# Changing a nanobody against a YhbY family protein, one residue at a time

The starting design is a 122-residue nanobody that sits against a helix, a strand and a loop of its target, a YhbY family RNA-binding protein from a Candidatus Bathyarchaeota archaeon.

Target: MRGGQKISDVKGEGPSKKKFRRLSERSASAKPKIWVGKAGLTDEFITQLKKQLKVDKLVKVKVQKSFASVHGMNEITGAAAAATGAYVIDVRGRTFTLYREKDDVSETS

Starting nanobody: QVQLVESGGGLVQAGGSLRLSCAASGLTSRILAMGWFRQAPGKEREFVAAIAWGGTTIYADSVKGRFTISRDNSKNTQYLQMNSLKPEDTAVYYCAALVRLSRGFPGGFWYWGQGTQVTVSS

Predicted structure:
Amino acid sequence: MRGGQKISDVKGEGPSKKKFRRLSERSASAKPKIWVGKAGLTDEFITQLKKQLKVDKLVKVKVQKSFASVHGMNEITGAAAAATGAYVIDVRGRTFTLYREKDDVSETS
Amino acid sequence: QVQLVESGGGLVQAGGSLRLSCAASGLTSRILAMGWFRQAPGKEREFVAAIAWGGTTIYADSVKGRFTISRDNSKNTQYLQMNSLKPEDTAVYYCAALVRLSRGFPGGFWYWGQGTQVTVSS
């Protein structure tokens, strides 16, 4: 953590262990809201993802099989989380779920 | 439990270049992505660039074509090459790592460095 308040509520930058468990349970029952297609993590996709995170905070993303096969789900998830300043809640099959606490980072992009 | 140390900041004239470095230590085998965020005075911290474990890169629109992120996997060090710098790039630049919390846990939290000042004068 640098100078200001941390984004997380305890030691690291993320939800508490108890909140994380609850978010994981919500993720398991959630339907994908947006999709990564064959073009991948385009600027348009990232913009859409940021908007959805602002509204829903918890967003499940589905990844097209051809894209997931080339890059791997952990890599795709890591890049998307970084671009949106979101925390990773779950990676399951060809889906990943991100969570963004209100007004964290990268709001202006 | 990852520690991040930035270096390479400084003062440079507009149009110039700087190269930032960030070394990660600790449980670096759990890093899913590394990247850079920046915070200018009076503004929110914003995303600059990131590199995922397998090498996929992503950039903020404001830096595309000017900044390049890279990584030396053998040293757990990432670099941000900043070319064609503009006064609006002036900010504290923070190294960040998205780190998996435990074995078998798919999610991750962000760890942050202390920041390094970049000042671009007209």

Residues are numbered sequentially along each chain, not by an antibody scheme. The binder's CDR1 and CDR2 loops lie on the target helix spanning N74 to A83. CDR3 makes backbone hydrogen bonds with the target's strand at V88 and its loop at E13.

All structures here, and all verdicts on binding, are computed rather than measured. Each mutant is made from, and compared with, the best design so far, called the reference.

## G55A

What is the net effect on binding when the starting design takes on G55A?

Result: A predicted net loss.

In CDR2, G55 hydrogen-bonds through its backbone to the target's E75. With alanine, the binder cannot be placed reliably, so there are no contacts to compare. The loop may need glycine's small size or backbone freedom.

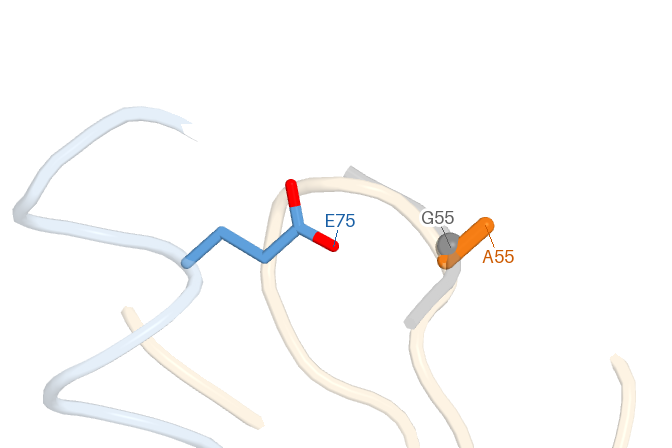
G55A beside the target's E75, with the old side chain in gray, the new one in orange and the target in blue. Dashes in these pictures mark polar contacts in a single prediction; some don't hold up in repeat predictions, and the text doesn't count them.

## T56I

Is T56I bad news for binding?

Result: No, the prediction is good news.

T56, also in CDR2, hydrogen-bonds to the target's E75 through both backbone and side chain. Isoleucine keeps the backbone bond and rests against the target's H71, E75, I76 and A79. This broader nonpolar contact seems to outweigh losing two bonds to E75, from threonine's hydroxyl and the binder's G54 backbone. T56I joins the reference.

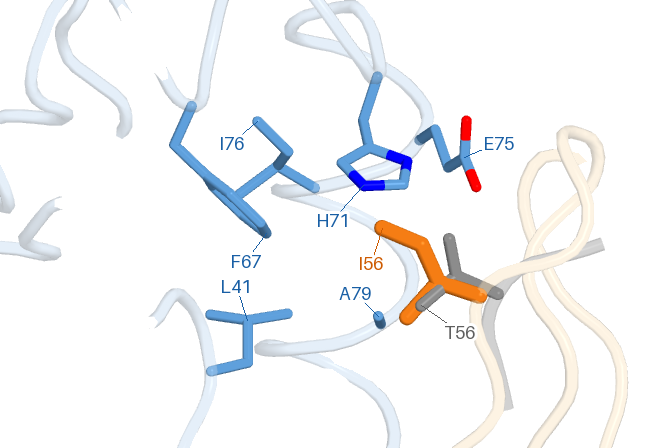
T56I with target residues including H71, E75, I76 and A79.

## A33S

Is the A33S mutant predicted to bind more strongly?

Result: No, it appears comparable.

Alanine and serine at this CDR1 position both sit against the target's G78. The added hydroxyl seems to fit without finding a partner, and the reference keeps alanine.

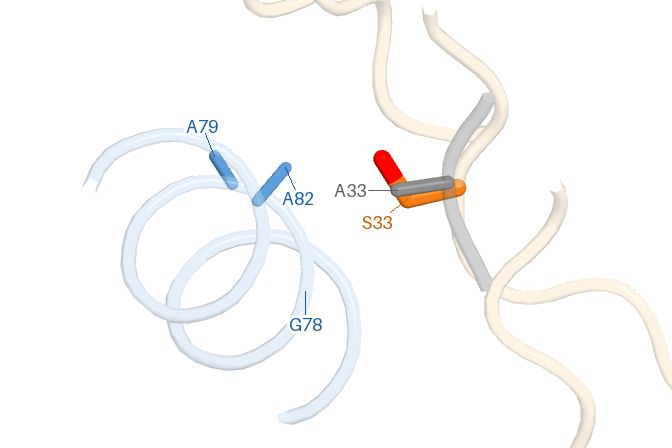
A33S with the target's G78, A79 and A82.

## L27F

Is predicted binding lower or higher after L27F?

Result: Neither; essentially the same.

Neither side chain makes lasting contact with the target from this part of CDR1, which probably explains the indifference. Leucine stays.

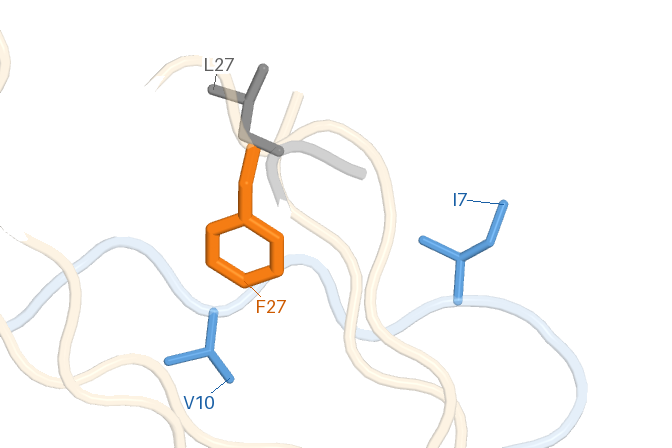
L27F with the target's I7 and V10.

## L32Y

Is the L32Y mutant better, worse or the same as the reference?

Result: Far better in predicted binding.

L32 in CDR1 only grazes the target's N74. Tyrosine lies against N74, T77 and G78 on the target helix and reaches V88 on the strand. Its broad ring plausibly covers a surface that leucine leaves open. L32Y is carried forward alongside T56I.

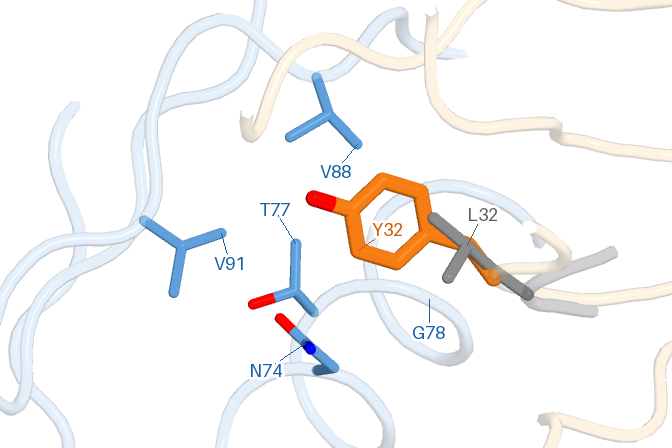
L32Y with the target's N74, T77, G78, V88 and V91.

## Y111K

What is the net effect of giving the reference Y111K?

Result: A large loss in predicted binding.

In the reference, Y111 of CDR3 lies along the target loop at V10, K11 and G12. Lysine finds no stable contact, and the binder shifts. Its F109 leaves the target's G14, P15 and F20 for Y87, while its L98 picks up the target's V88. The tyrosine may help hold the target loop against CDR3.

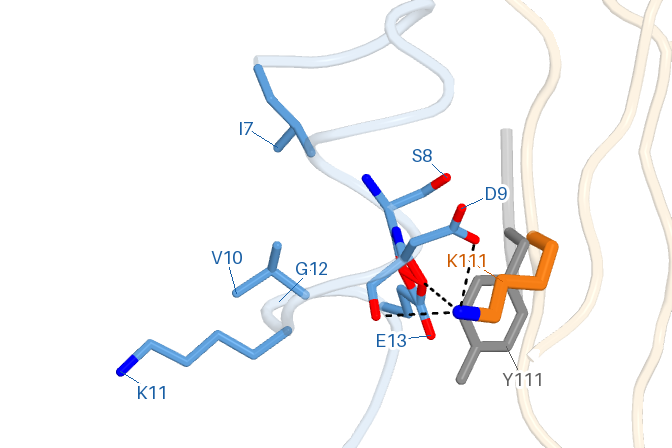
Y111K with the target's I7 through E13.

## Y111I

Does Y111I spell bad news for binding?

Result: Yes, very bad news in the prediction.

Isoleucine also fails to hold the target's V10 to G12. Elsewhere, the binder's I56 loses the target's L41 and A79, and its F109 loses G14. Hydrophobicity alone apparently cannot replace the flat tyrosine ring, so Y111 stays.

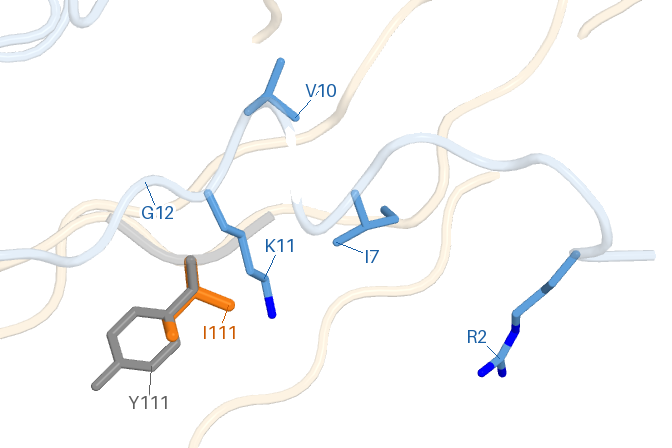
Y111I with target residues including V10, K11 and G12.

## W110Y

Is the W110Y mutant expected to bind more strongly?

Result: Yes, it is predicted to bind more strongly.

W110 in CDR3 touches the target's A82 and Y87 and hydrogen-bonds to the backbone of A86. Tyrosine bonds to the target backbone at both A81 and A86, and nestles against G85, A86 and Y87. The backbone pairing with the target's E13 survives. A hydroxyl can both donate and accept hydrogen bonds, which may suit this helix end. W110Y enters the reference.

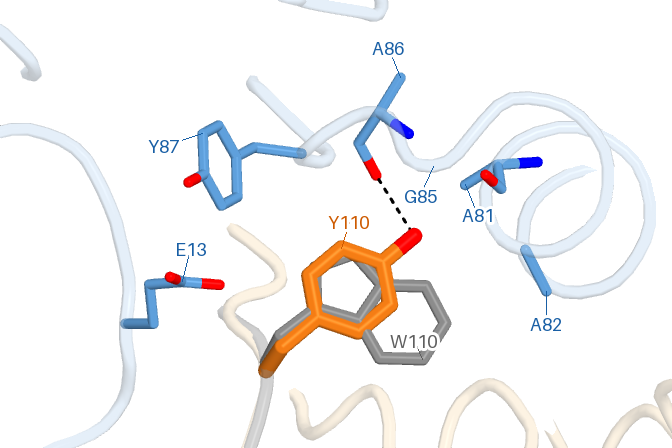
W110Y with the target's E13, A81, A82, G85, A86 and Y87.

## Y32I

Is modelled binding lower or higher after Y32I?

Result: Much lower.

Isoleucine keeps the target's G78 but gives up N74, T77 and V88. The binder's F37 and F109 also lose the target's G85 and F20, respectively. A short, branched side chain seems unable to bridge helix and strand.

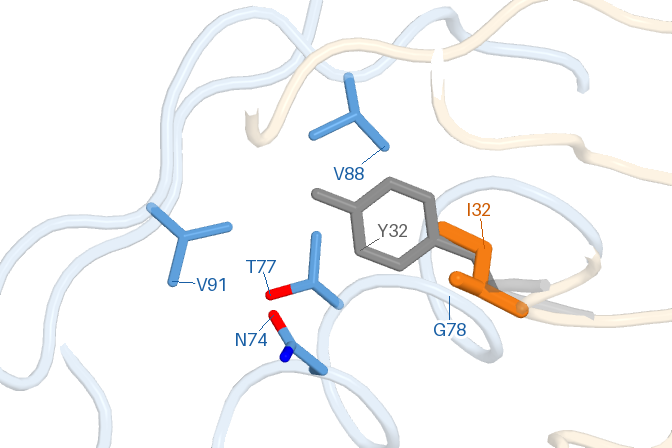
Y32I with the target's N74, T77, G78, V88 and V91.

## F109R

Does F109R leave the binder better, worse or the same?

Result: Worse in predicted binding.

F109 in CDR3 sits among the target's E13, G14, P15 and F20. Arginine touches only the target's G12 and E13, with no salt bridge to the glutamate. Losing the nonpolar contact with proline and phenylalanine is the likely cost.

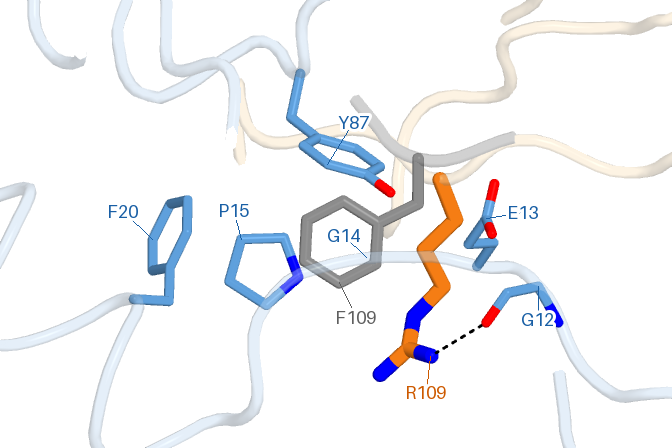
F109R with the target's G12 through P15, F20 and Y87.

## Y111M

What is the net effect on binding of Y111M?

Result: A large predicted loss.

In the current reference, Y111 contacts the target's K11 and G12. Methionine retains only G12, and contacts elsewhere with the target's T77, G85 and G14 drop away. As with lysine and isoleucine, the missing ring may be what matters.

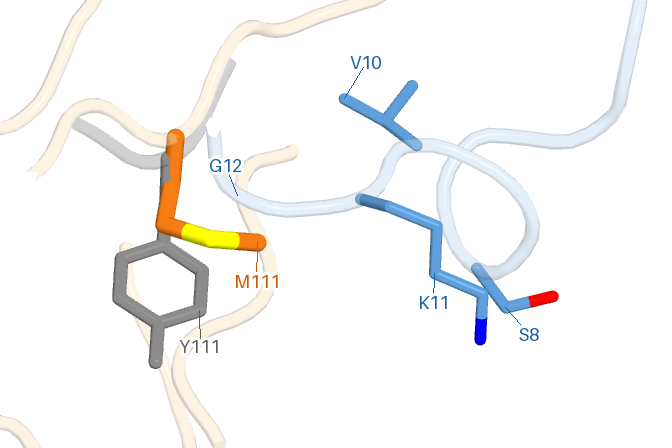
Y111M with the target's S8, V10, K11 and G12.

## Y110A

Is Y110A bad news for the binder?

Result: Yes, predicted binding is far weaker.

Alanine holds none of tyrosine's contacts, not even the backbone bond to the target's E13. The binder shifts, bringing its L101 onto the target's V88 and I89 while its Y32 loses T77 and V88. This suggests that Y110 anchors the whole arrangement.

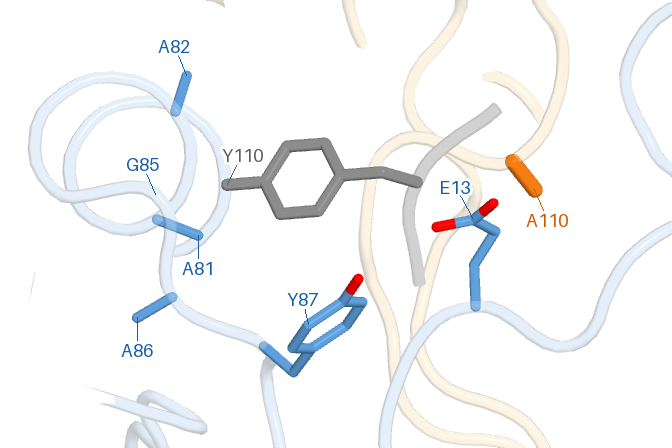
Y110A with the target's E13, A81, A82, G85, A86 and Y87.

## Y110F

Is the Y110F mutant predicted to bind more strongly?

Result: No, it is computed to bind far more weakly.

This change removes only the hydroxyl. The ring still occupies the site and the backbone still pairs with the target's E13, but the hydrogen bonds to its A81 and A86 vanish. Those bonds probably matter greatly, which fits with tryptophan, a workable residue here, also bonding to A86.

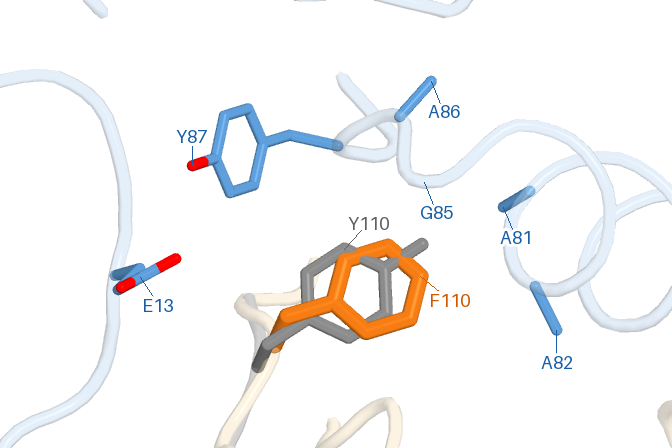
Y110F with the target's E13, A81, A82, G85, A86 and Y87.

## F109G

Is computed binding lower or higher after F109G?

Result: Lower.

Glycine merely brushes the target's E13 and Y87, giving up G14, P15 and F20. Arginine loses the same patch, which suggests that covering it is phenylalanine's main contribution.

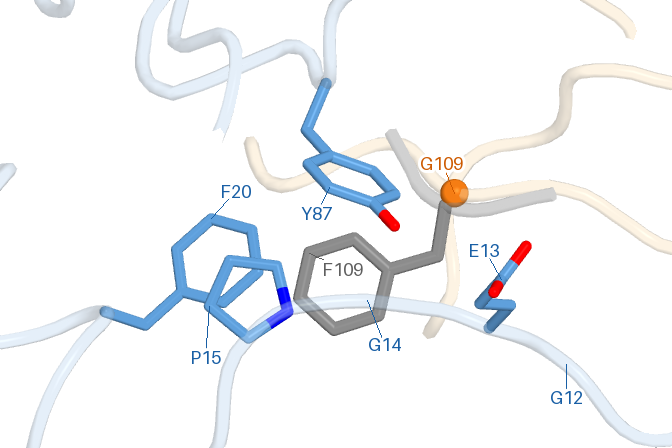
F109G with the target's G12 through P15, F20 and Y87.

## A52R

Is the A52R mutant better, worse or the same as the reference?

Result: Far worse in predicted binding.

A52 in CDR2 sits against the target helix at E75 and A79. With arginine, no trustworthy arrangement emerges, so contacts cannot explain the loss. Crowding is a reasonable guess, despite the opposite charge on E75.

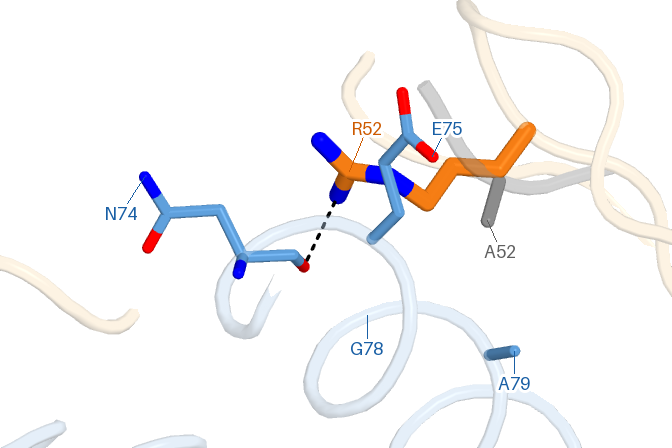
A52R with the target's N74, E75, G78 and A79.

## Y32D

What is the net effect of changing the reference by Y32D?

Result: A large loss in predicted binding.

Where tyrosine spans the target's helix and strand, aspartate only skims G78. The binder's G108 also loses its backbone bond to the target's V88, and its F109 leaves P15 and F20. Like leucine and isoleucine, aspartate probably lacks the reach, and burying its charge may add a cost.

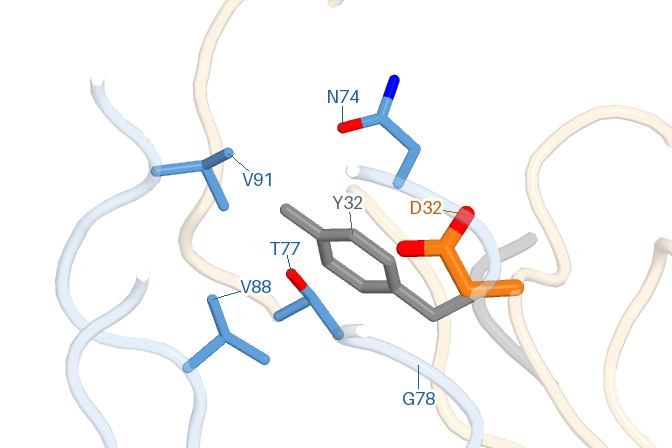
Y32D with the target's N74, T77, G78, V88 and V91.

## The final design: L32Y/T56I/W110Y

The best design overall carries L32Y/T56I/W110Y. It is predicted to bind far better than the start, and its interface is modelled with confidence.

Final nanobody: QVQLVESGGGLVQAGGSLRLSCAASGLTSRIYAMGWFRQAPGKEREFVAAIAWGGITIYADSVKGRFTISRDNSKNTQYLQMNSLKPEDTAVYYCAALVRLSRGFPGGFYYWGQGTQVTVSS

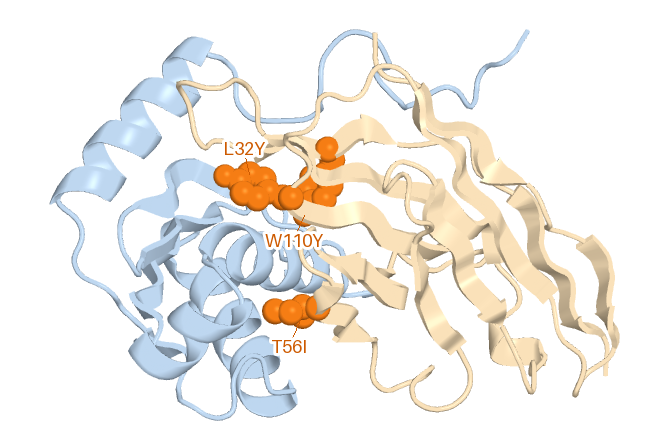
The final complex, with the target in pale blue, the binder in pale orange and the L32Y/T56I/W110Y side chains as orange spheres.

## What this target wants

The predictions favor aromatic side chains with distinct jobs. Tyrosine at binder position 32 bridges the target's helix and strand. Phenylalanine at 109 covers the target's P15 and F20, and tyrosine at 111 lies along its K11 and G12. Binder position 110 does best with tyrosine, whose hydroxyl reaches the target backbone at A81 and A86.

Along the target helix, the predictions favor nonpolar isoleucine at binder position 56, with small residues nearby: alanine at 52 and glycine at 55. Serine at 33 and phenylalanine at 27 are tolerated but bring no gain.

They argue against enlarging positions 52 or 55, replacing the rings at 32, 109 or 111 with small, aliphatic or charged residues, and leaving position 110 without a side-chain hydrogen bond.